Q: How does a nanobody grip a surface that mixes positive charges, an acidic side chain and exposed tyrosine rings? That is the problem at this site on the bacteriocin immunity protein of Secundilactobacillus kimchicus.

The target sequence is MEVTKEQLNQLVDKAVEEKLSAMVDKPKRPREWTKLSQEIENHLSHFGNPDAYQLKNSINTILRIKLHVRNVYQINSSNINEARKIVQGLLNTI

The starting nanobody is QVQLQESGGGLVAAGGSLRLSCAASGNTSGLFEMGWYRQAPGKERELVASIRTYGYANYADSVKGRFTISRDNAKNTVYLAMASLKPEDTAVYYCAAVDDDNDDYDEYGYPYFEYWGQGTQVTVSS

Folding the sequences together gives this model.
Amino acid sequence: MEVTKEQLNQLVDKAVEEKLSAMVDKPKRPREWTKLSQEIENHLSHFGNPDAYQLKNSINTILRIKLHVRNVYQINSSNINEARKIVQGLLNTI
Amino acid sequence: QVQLQESGGGLVAAGGSLRLSCAASGNTSGLFEMGWYRQAPGKERELVASIRTYGYANYADSVKGRFTISRDNAKNTVYLAMASLKPEDTAVYYCAAVDDDNDDYDEYGYPYFEYWGQGTQVTVSS
Repeated sequence: MEVTKEQLNQLVDKAVEEKLSAMVDKPKRPREWTKLSQEIENHLSHFGNPDAYQLKNSINTILRIKLHVRNVYQINSSNINEARKIVQGLLNTI
Repeated sequence: QVQLQESGGGLVAAGGSLRLSCAASGNTSGLFEMGWYRQAPGKERELVASIRTYGYANYADSVKGRFTISRDNAKNTVYLAMASLKPEDTAVYYCAAVDDDNDDYDEYGYPYFEYWGQGTQVTVSS
């Protein structure tokens, strides 16, 4: 059987994601995050890859840490104002 | 969850053109990037093209100038226009996508894709 390393990695990744989803519910994507995420992506549209990917990941990480959430989908009406302040500050430096 | 459905594959003569489509359904509002991979028999799956929400595209060197990726965000659909097809373009083409909460990146900073279609065969005859 000729299974590529990438095919095997994809199968393993899919199995791990399915198991993790069963163990930890991924929150529904809130409207507040959707709008903020689109604003971030629009700002990042002027960066090439991989810089844009690295900036997006860094922004998401900083948001999780500063807002004390485990997933950016936990950014909702209760913390959106703080999230927007953080994002504005980050986007001003890049 | 997100489901991806490819269409548009088939048999075409060398020098010909095809247009692949991939429609995303399910929880699609968070899709950050969509793209196309391909795999020929006995070869590793390789990126063909990918595109971010606002139109910034990546292309493999082997398809630059011949293939064009585009995206309709309102329809959650990505397209691959393939021109000047060669026998070496023969492969199963897979649609792939990733959400905007992704934190899984390779050593070069490129995202691993989360969602995959079942593939569509493209065969280019000489």

A: It begins with CDR3 aspartates paired with target K26 and R29, while binder F32, Y105, Y110 and P111 gather around target Y53. Numbering is sequential along each chain, not an antibody scheme. All structures and binding changes here are computational predictions, not experimental observations.

Q: What happens with T53K and Y105N in the binder?

A: Predicted affinity falls sharply, and the mutant has no reliable placement. Binder T53 has no steady contact, whereas Y105 rests against target Y53 and N57. Losing that ring could be costly, but the added lysine may also interfere.

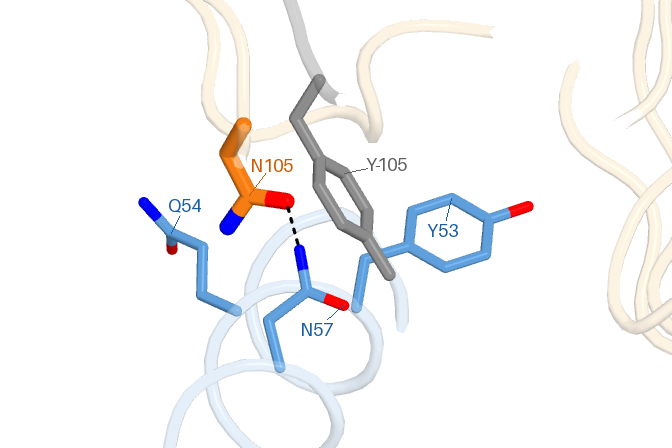
Y105N near target Y53, Q54 and N57, with the old side chain gray, the new one orange and target residues blue. The close-ups each come from a single predicted structure, whose polar contacts are dashed; the text goes by what most predictions agree on, which may be fewer bonds.

Q: What about G30S with Y110V?

A: The calculation strongly disfavors the pair and yields no trustworthy pose. Binder G30 only grazes target R29 and Y73, while Y110 covers target N49, P50 and Y53. Valine probably cannot span that patch, though neither mutation is isolated.

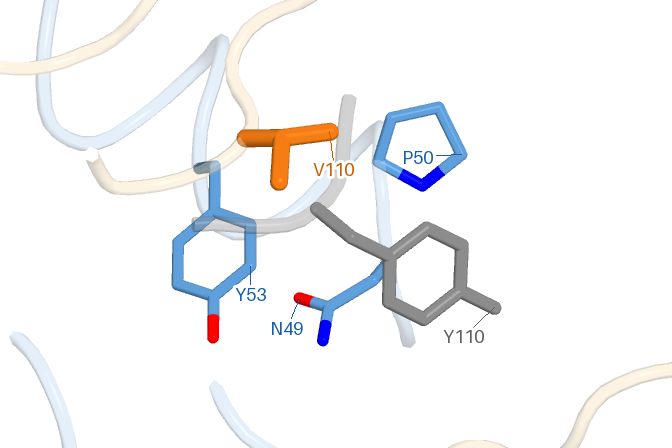
Y110V beside target N49, P50 and Y53.

Q: And S29Y with Y56L?

A: This mutant is much less likely to bind, by the model, and its position is uncertain. Binder S29 originally hydrogen-bonds to target R29, and Y56 lies against target G48 and N49. Either added bulk in CDR1 or the loss of a flat ring in CDR2 might be responsible.

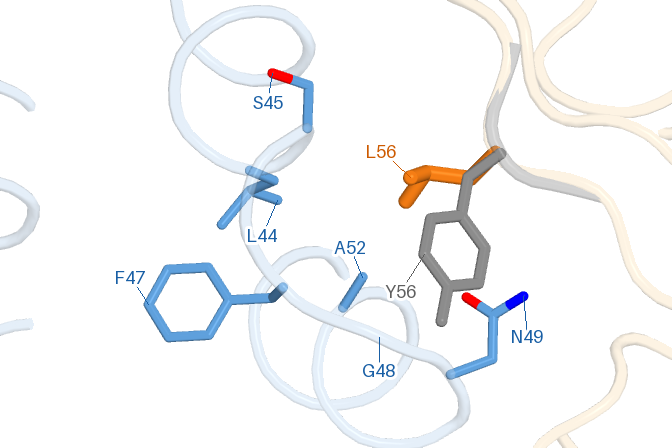
Y56L, laid onto the earlier pose, near target F47, G48 and N49.

Q: How does S29D fare?

A: Predicted affinity rises, making this the best design so far. Serine's hydrogen bonds to target R29 give way to a backbone hydrogen bond with target Q38. A negative charge plausibly suits the nearby arginine, although no salt bridge appears in this structure.

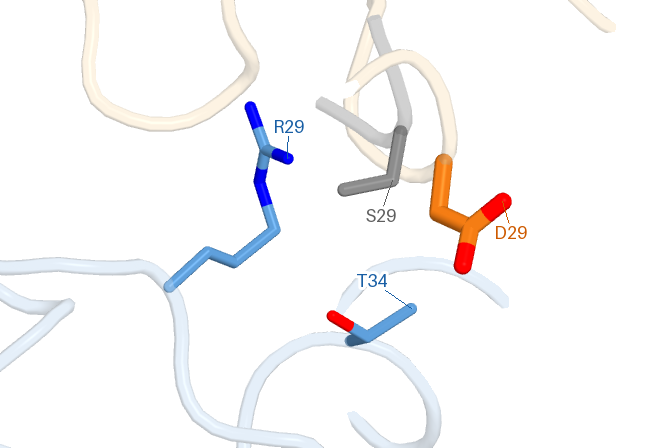
S29D with target R29 and T34.

Q: Suppose F32Y and Y108D are added to that?

A: The predicted effect is positive, and both carry forward. Binder Y32 meets target E41, Y53 and K56 just as phenylalanine does, and position 108 still only brushes target P50. Binder N27 loses a backbone hydrogen bond to target R29, and binder R52 a salt bridge to target E41, so the contacts do not explain the gain.

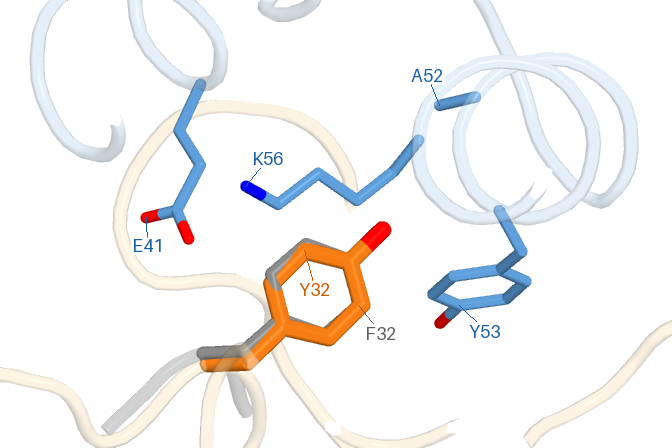
F32Y among target E41, A52, Y53 and K56.

Q: What does R52D do in CDR2?

A: Predicted affinity falls steeply, with no dependable pose. Binder R52 hydrogen-bonds to target N49 and the backbone of L44 and F47, and leans on target A52 and Y53. Aspartate is short and cannot donate those backbone bonds, which probably accounts for the loss.

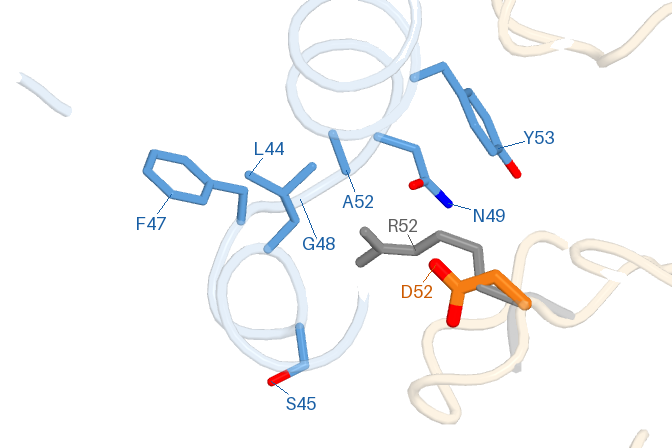
R52D, laid onto the earlier pose, near target L44, F47, N49 and Y53.

Q: And T53S together with Y112N?

A: The calculation favors this mutant, which becomes the best design so far. Binder S53 hydrogen-bonds to target E41, where threonine has no steady partner, and binder D29 gains a salt bridge to target R29. Binder position 112 makes no lasting contact either way. The serine hydroxyl is an appealing explanation, but Y112N may contribute.

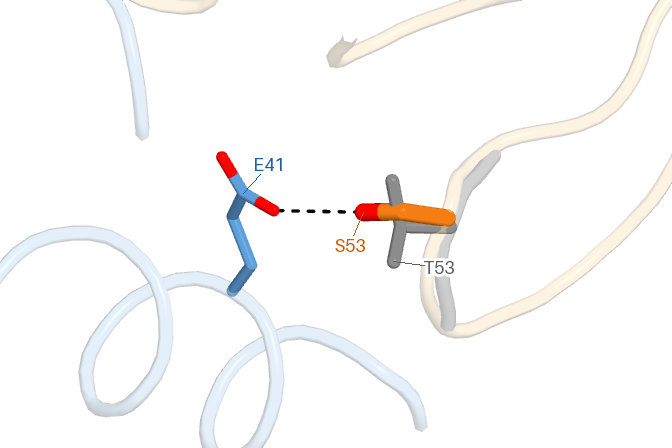
T53S beside target E41.

Q: What comes of Y54D with Y105G?

A: The predicted effect is strongly negative, and the model cannot settle on a complex. Binder Y54 lies along target Q38, E41 and N42, and binder Y105 against target Y53 and N57. Both rings disappear, and the new aspartate may repel target E41.

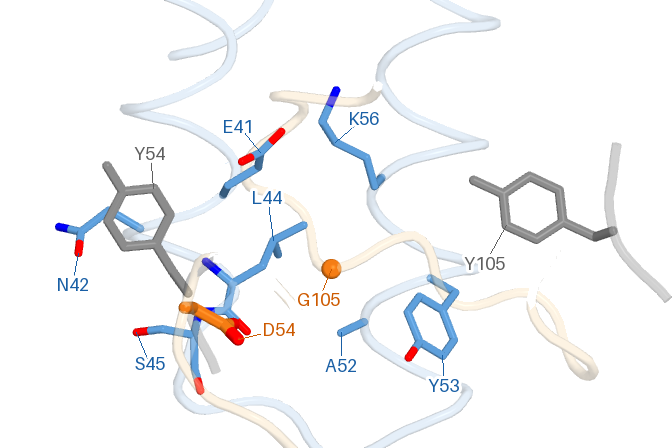
Y54D and Y105G, laid onto the earlier pose, near target E41, N42 and Y53.

Q: What if Y32F and S53T restore two starting residues?

A: Predicted affinity falls. Binder F32 keeps the same packing partners, but T53 lacks the bond to target E41, and binder R52 loses its bond to the target L44 backbone. At least one of Y32 and S53 therefore seems useful to the binder, and both stay.

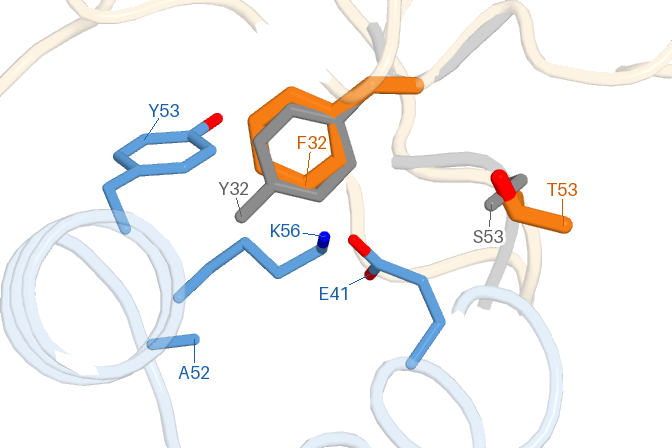
Y32F and S53T with target E41, A52, Y53 and K56.

Q: How about R52W with D108E?

A: The pair is heavily disfavored by the calculation. Tryptophan touches target E41, L44, S45, A52 and Y53 but makes none of arginine's hydrogen bonds, while binder E108 merely skims target P50 and Q54. The binder also loses its D29 salt bridge and the contact of Y56 with target F47. Alongside R52D, this suggests that arginine's bonding is hard to replace, though D108E may share the blame.

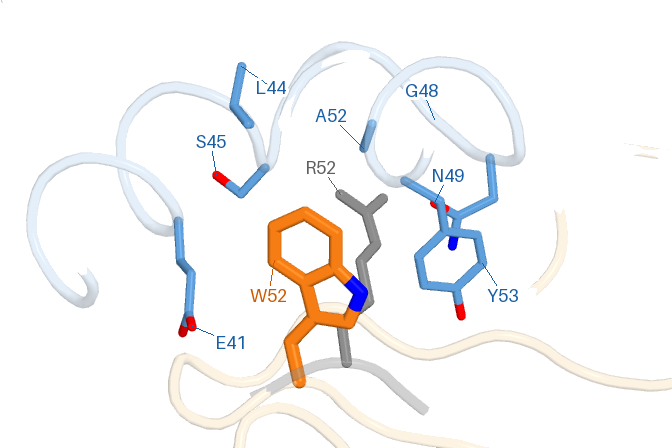
R52W among target E41, L44, S45, A52 and Y53.

Q: What does N58A change?

A: The mutant is less likely to bind, by the model. Binder N58 hydrogen-bonds to target N49 and Y53, whereas alanine has no polar group and scarcely reaches N49. Binder Y56 also trades target F47 for N49.

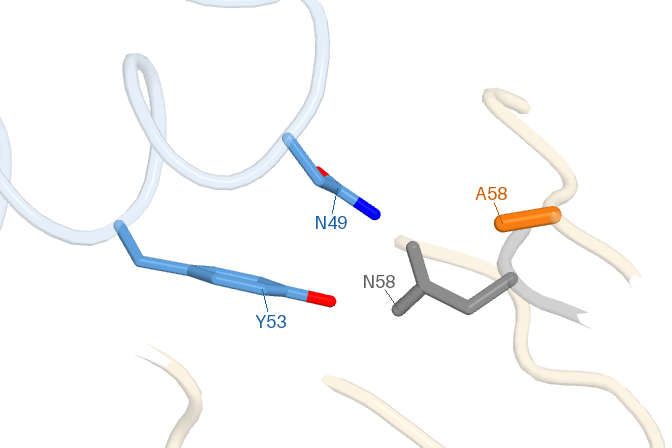
N58A beside target N49 and Y53.

Q: And G30T in CDR1?

A: Predicted affinity falls a long way. Glycine hardly touches target R29, while threonine gains packing and a backbone hydrogen bond with target Y73, and binder D99 and D101 add polar contacts. However, binder R52 loses its hold on target L44, F47 and A52. A larger residue may shift the binder, gaining contacts on one side at the expense of more valuable ones on the other.

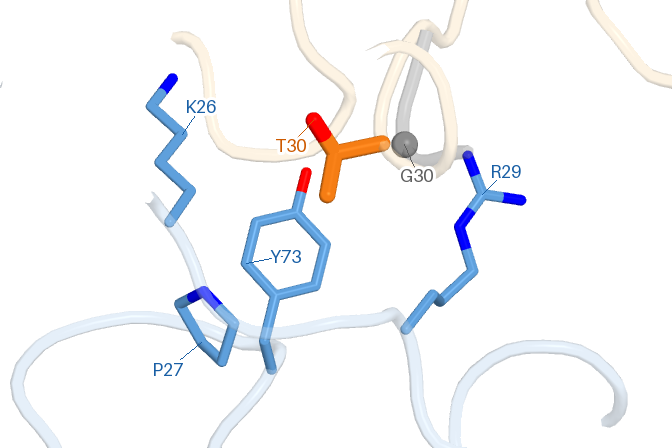
G30T, with the old binder laid onto the new pose, near target K26, R29 and Y73.

Q: What about D103P in CDR3?

A: Its predicted effect is strongly negative. Aspartate only grazes target N57 and proline makes no steady contact, so contacts explain little. Proline's restricted backbone might distort the loop.

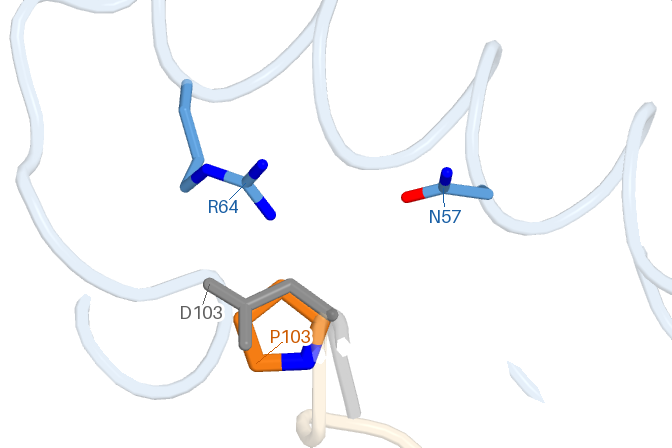
D103P near target N57 and R64.

Q: How does D101T compare?

A: The calculation disfavors it. Aspartate hydrogen-bonds to target N71 and rests on N71 and Y73. Threonine bonds to target K26 instead and touches more of that patch, but the binder loses its D29 salt bridge and some packing by R52 and Y54. Broader local contact apparently does not compensate.

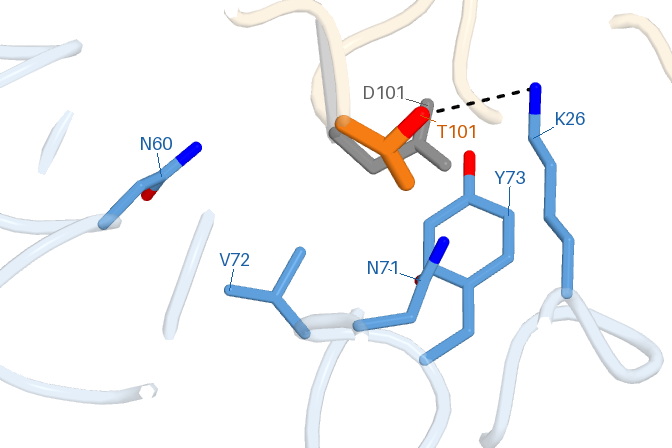
D101T among target K26, N71, V72 and Y73.

Q: What happens with Y54R and D100S?

A: Binding becomes far less likely, by the model. Binder D100 forms a salt bridge with target R29 and hydrogen-bonds to target W33, S37 and Y73. Serine bonds to target R29 and E41 but lacks that network. Binder R54 bonds to target N42 yet gives up tyrosine's packing on target Q38 and E41. Either mutation could drive the loss.

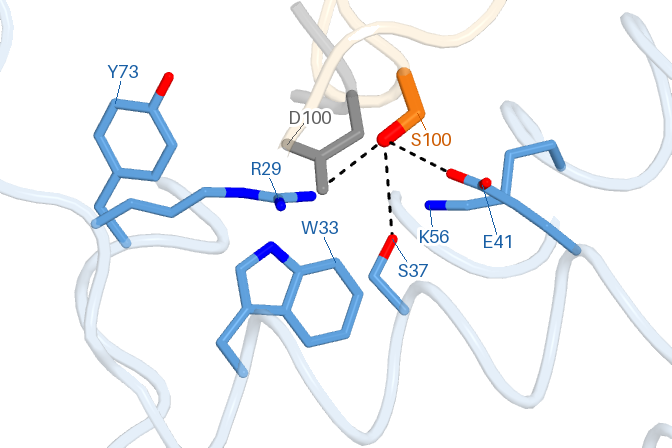
D100S with target R29, W33, S37, E41 and Y73.

Q: And N58D?

A: Predicted affinity falls. Aspartate keeps the hydrogen bond to target N49 but not the one to target Y53, and binder Y56 again leaves target F47. Alanine shares both losses, which suggests that the neutral amide suits this spot.

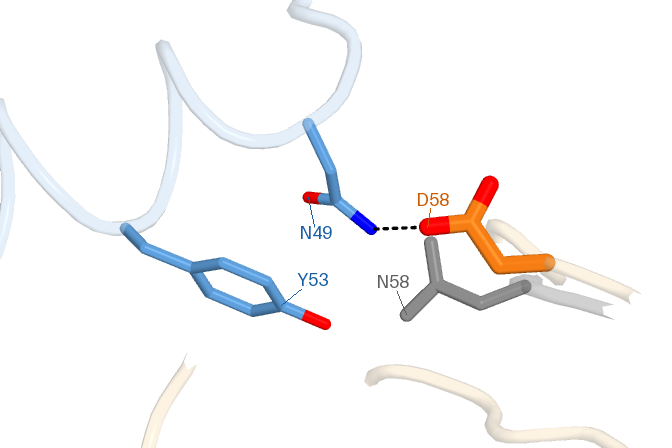
N58D beside target N49 and Y53.

Q: Which design is best overall?

A: The one carrying S29D, F32Y, T53S, Y108D and Y112N. Its predicted affinity is far above the starting design's, and its interface is modelled with confidence.

Its sequence is QVQLQESGGGLVAAGGSLRLSCAASGNTDGLYEMGWYRQAPGKERELVASIRSYGYANYADSVKGRFTISRDNAKNTVYLAMASLKPEDTAVYYCAAVDDDNDDYDEDGYPNFEYWGQGTQVTVSS

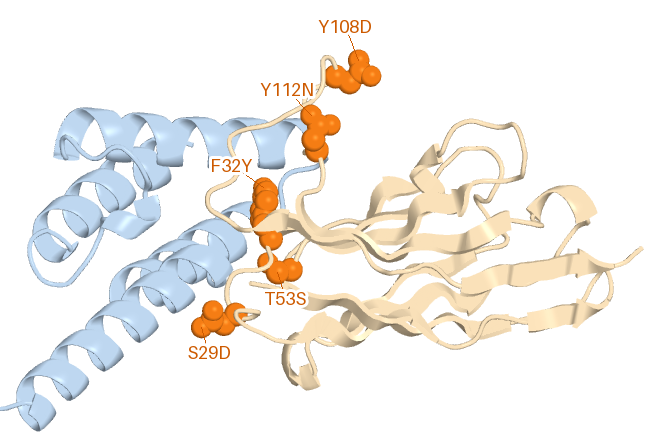
The final complex, with the target pale blue, the binder pale orange and side chains that differ from the start as orange spheres.

Q: So what does this target want from a binder?

A: The predictions favor aspartates at binder positions 29 and 100 facing target R29, at 99 facing target K26, and at 101 beside target N71. They favor tyrosines at 32, 105 and 110 around target Y53, and at 54 and 56 along the neighboring surface, although the evidence for these rings and for D100 comes from paired mutations, and for D99 from contacts alone. In CDR2 they favor specific hydrogen bonds: arginine at 52 to the target backbone, serine at 53 to target E41, and asparagine at 58 to target N49 and Y53. They argue against enlarging binder G30, putting proline at 103, stripping out interface rings, or trading that polar network for extra packing.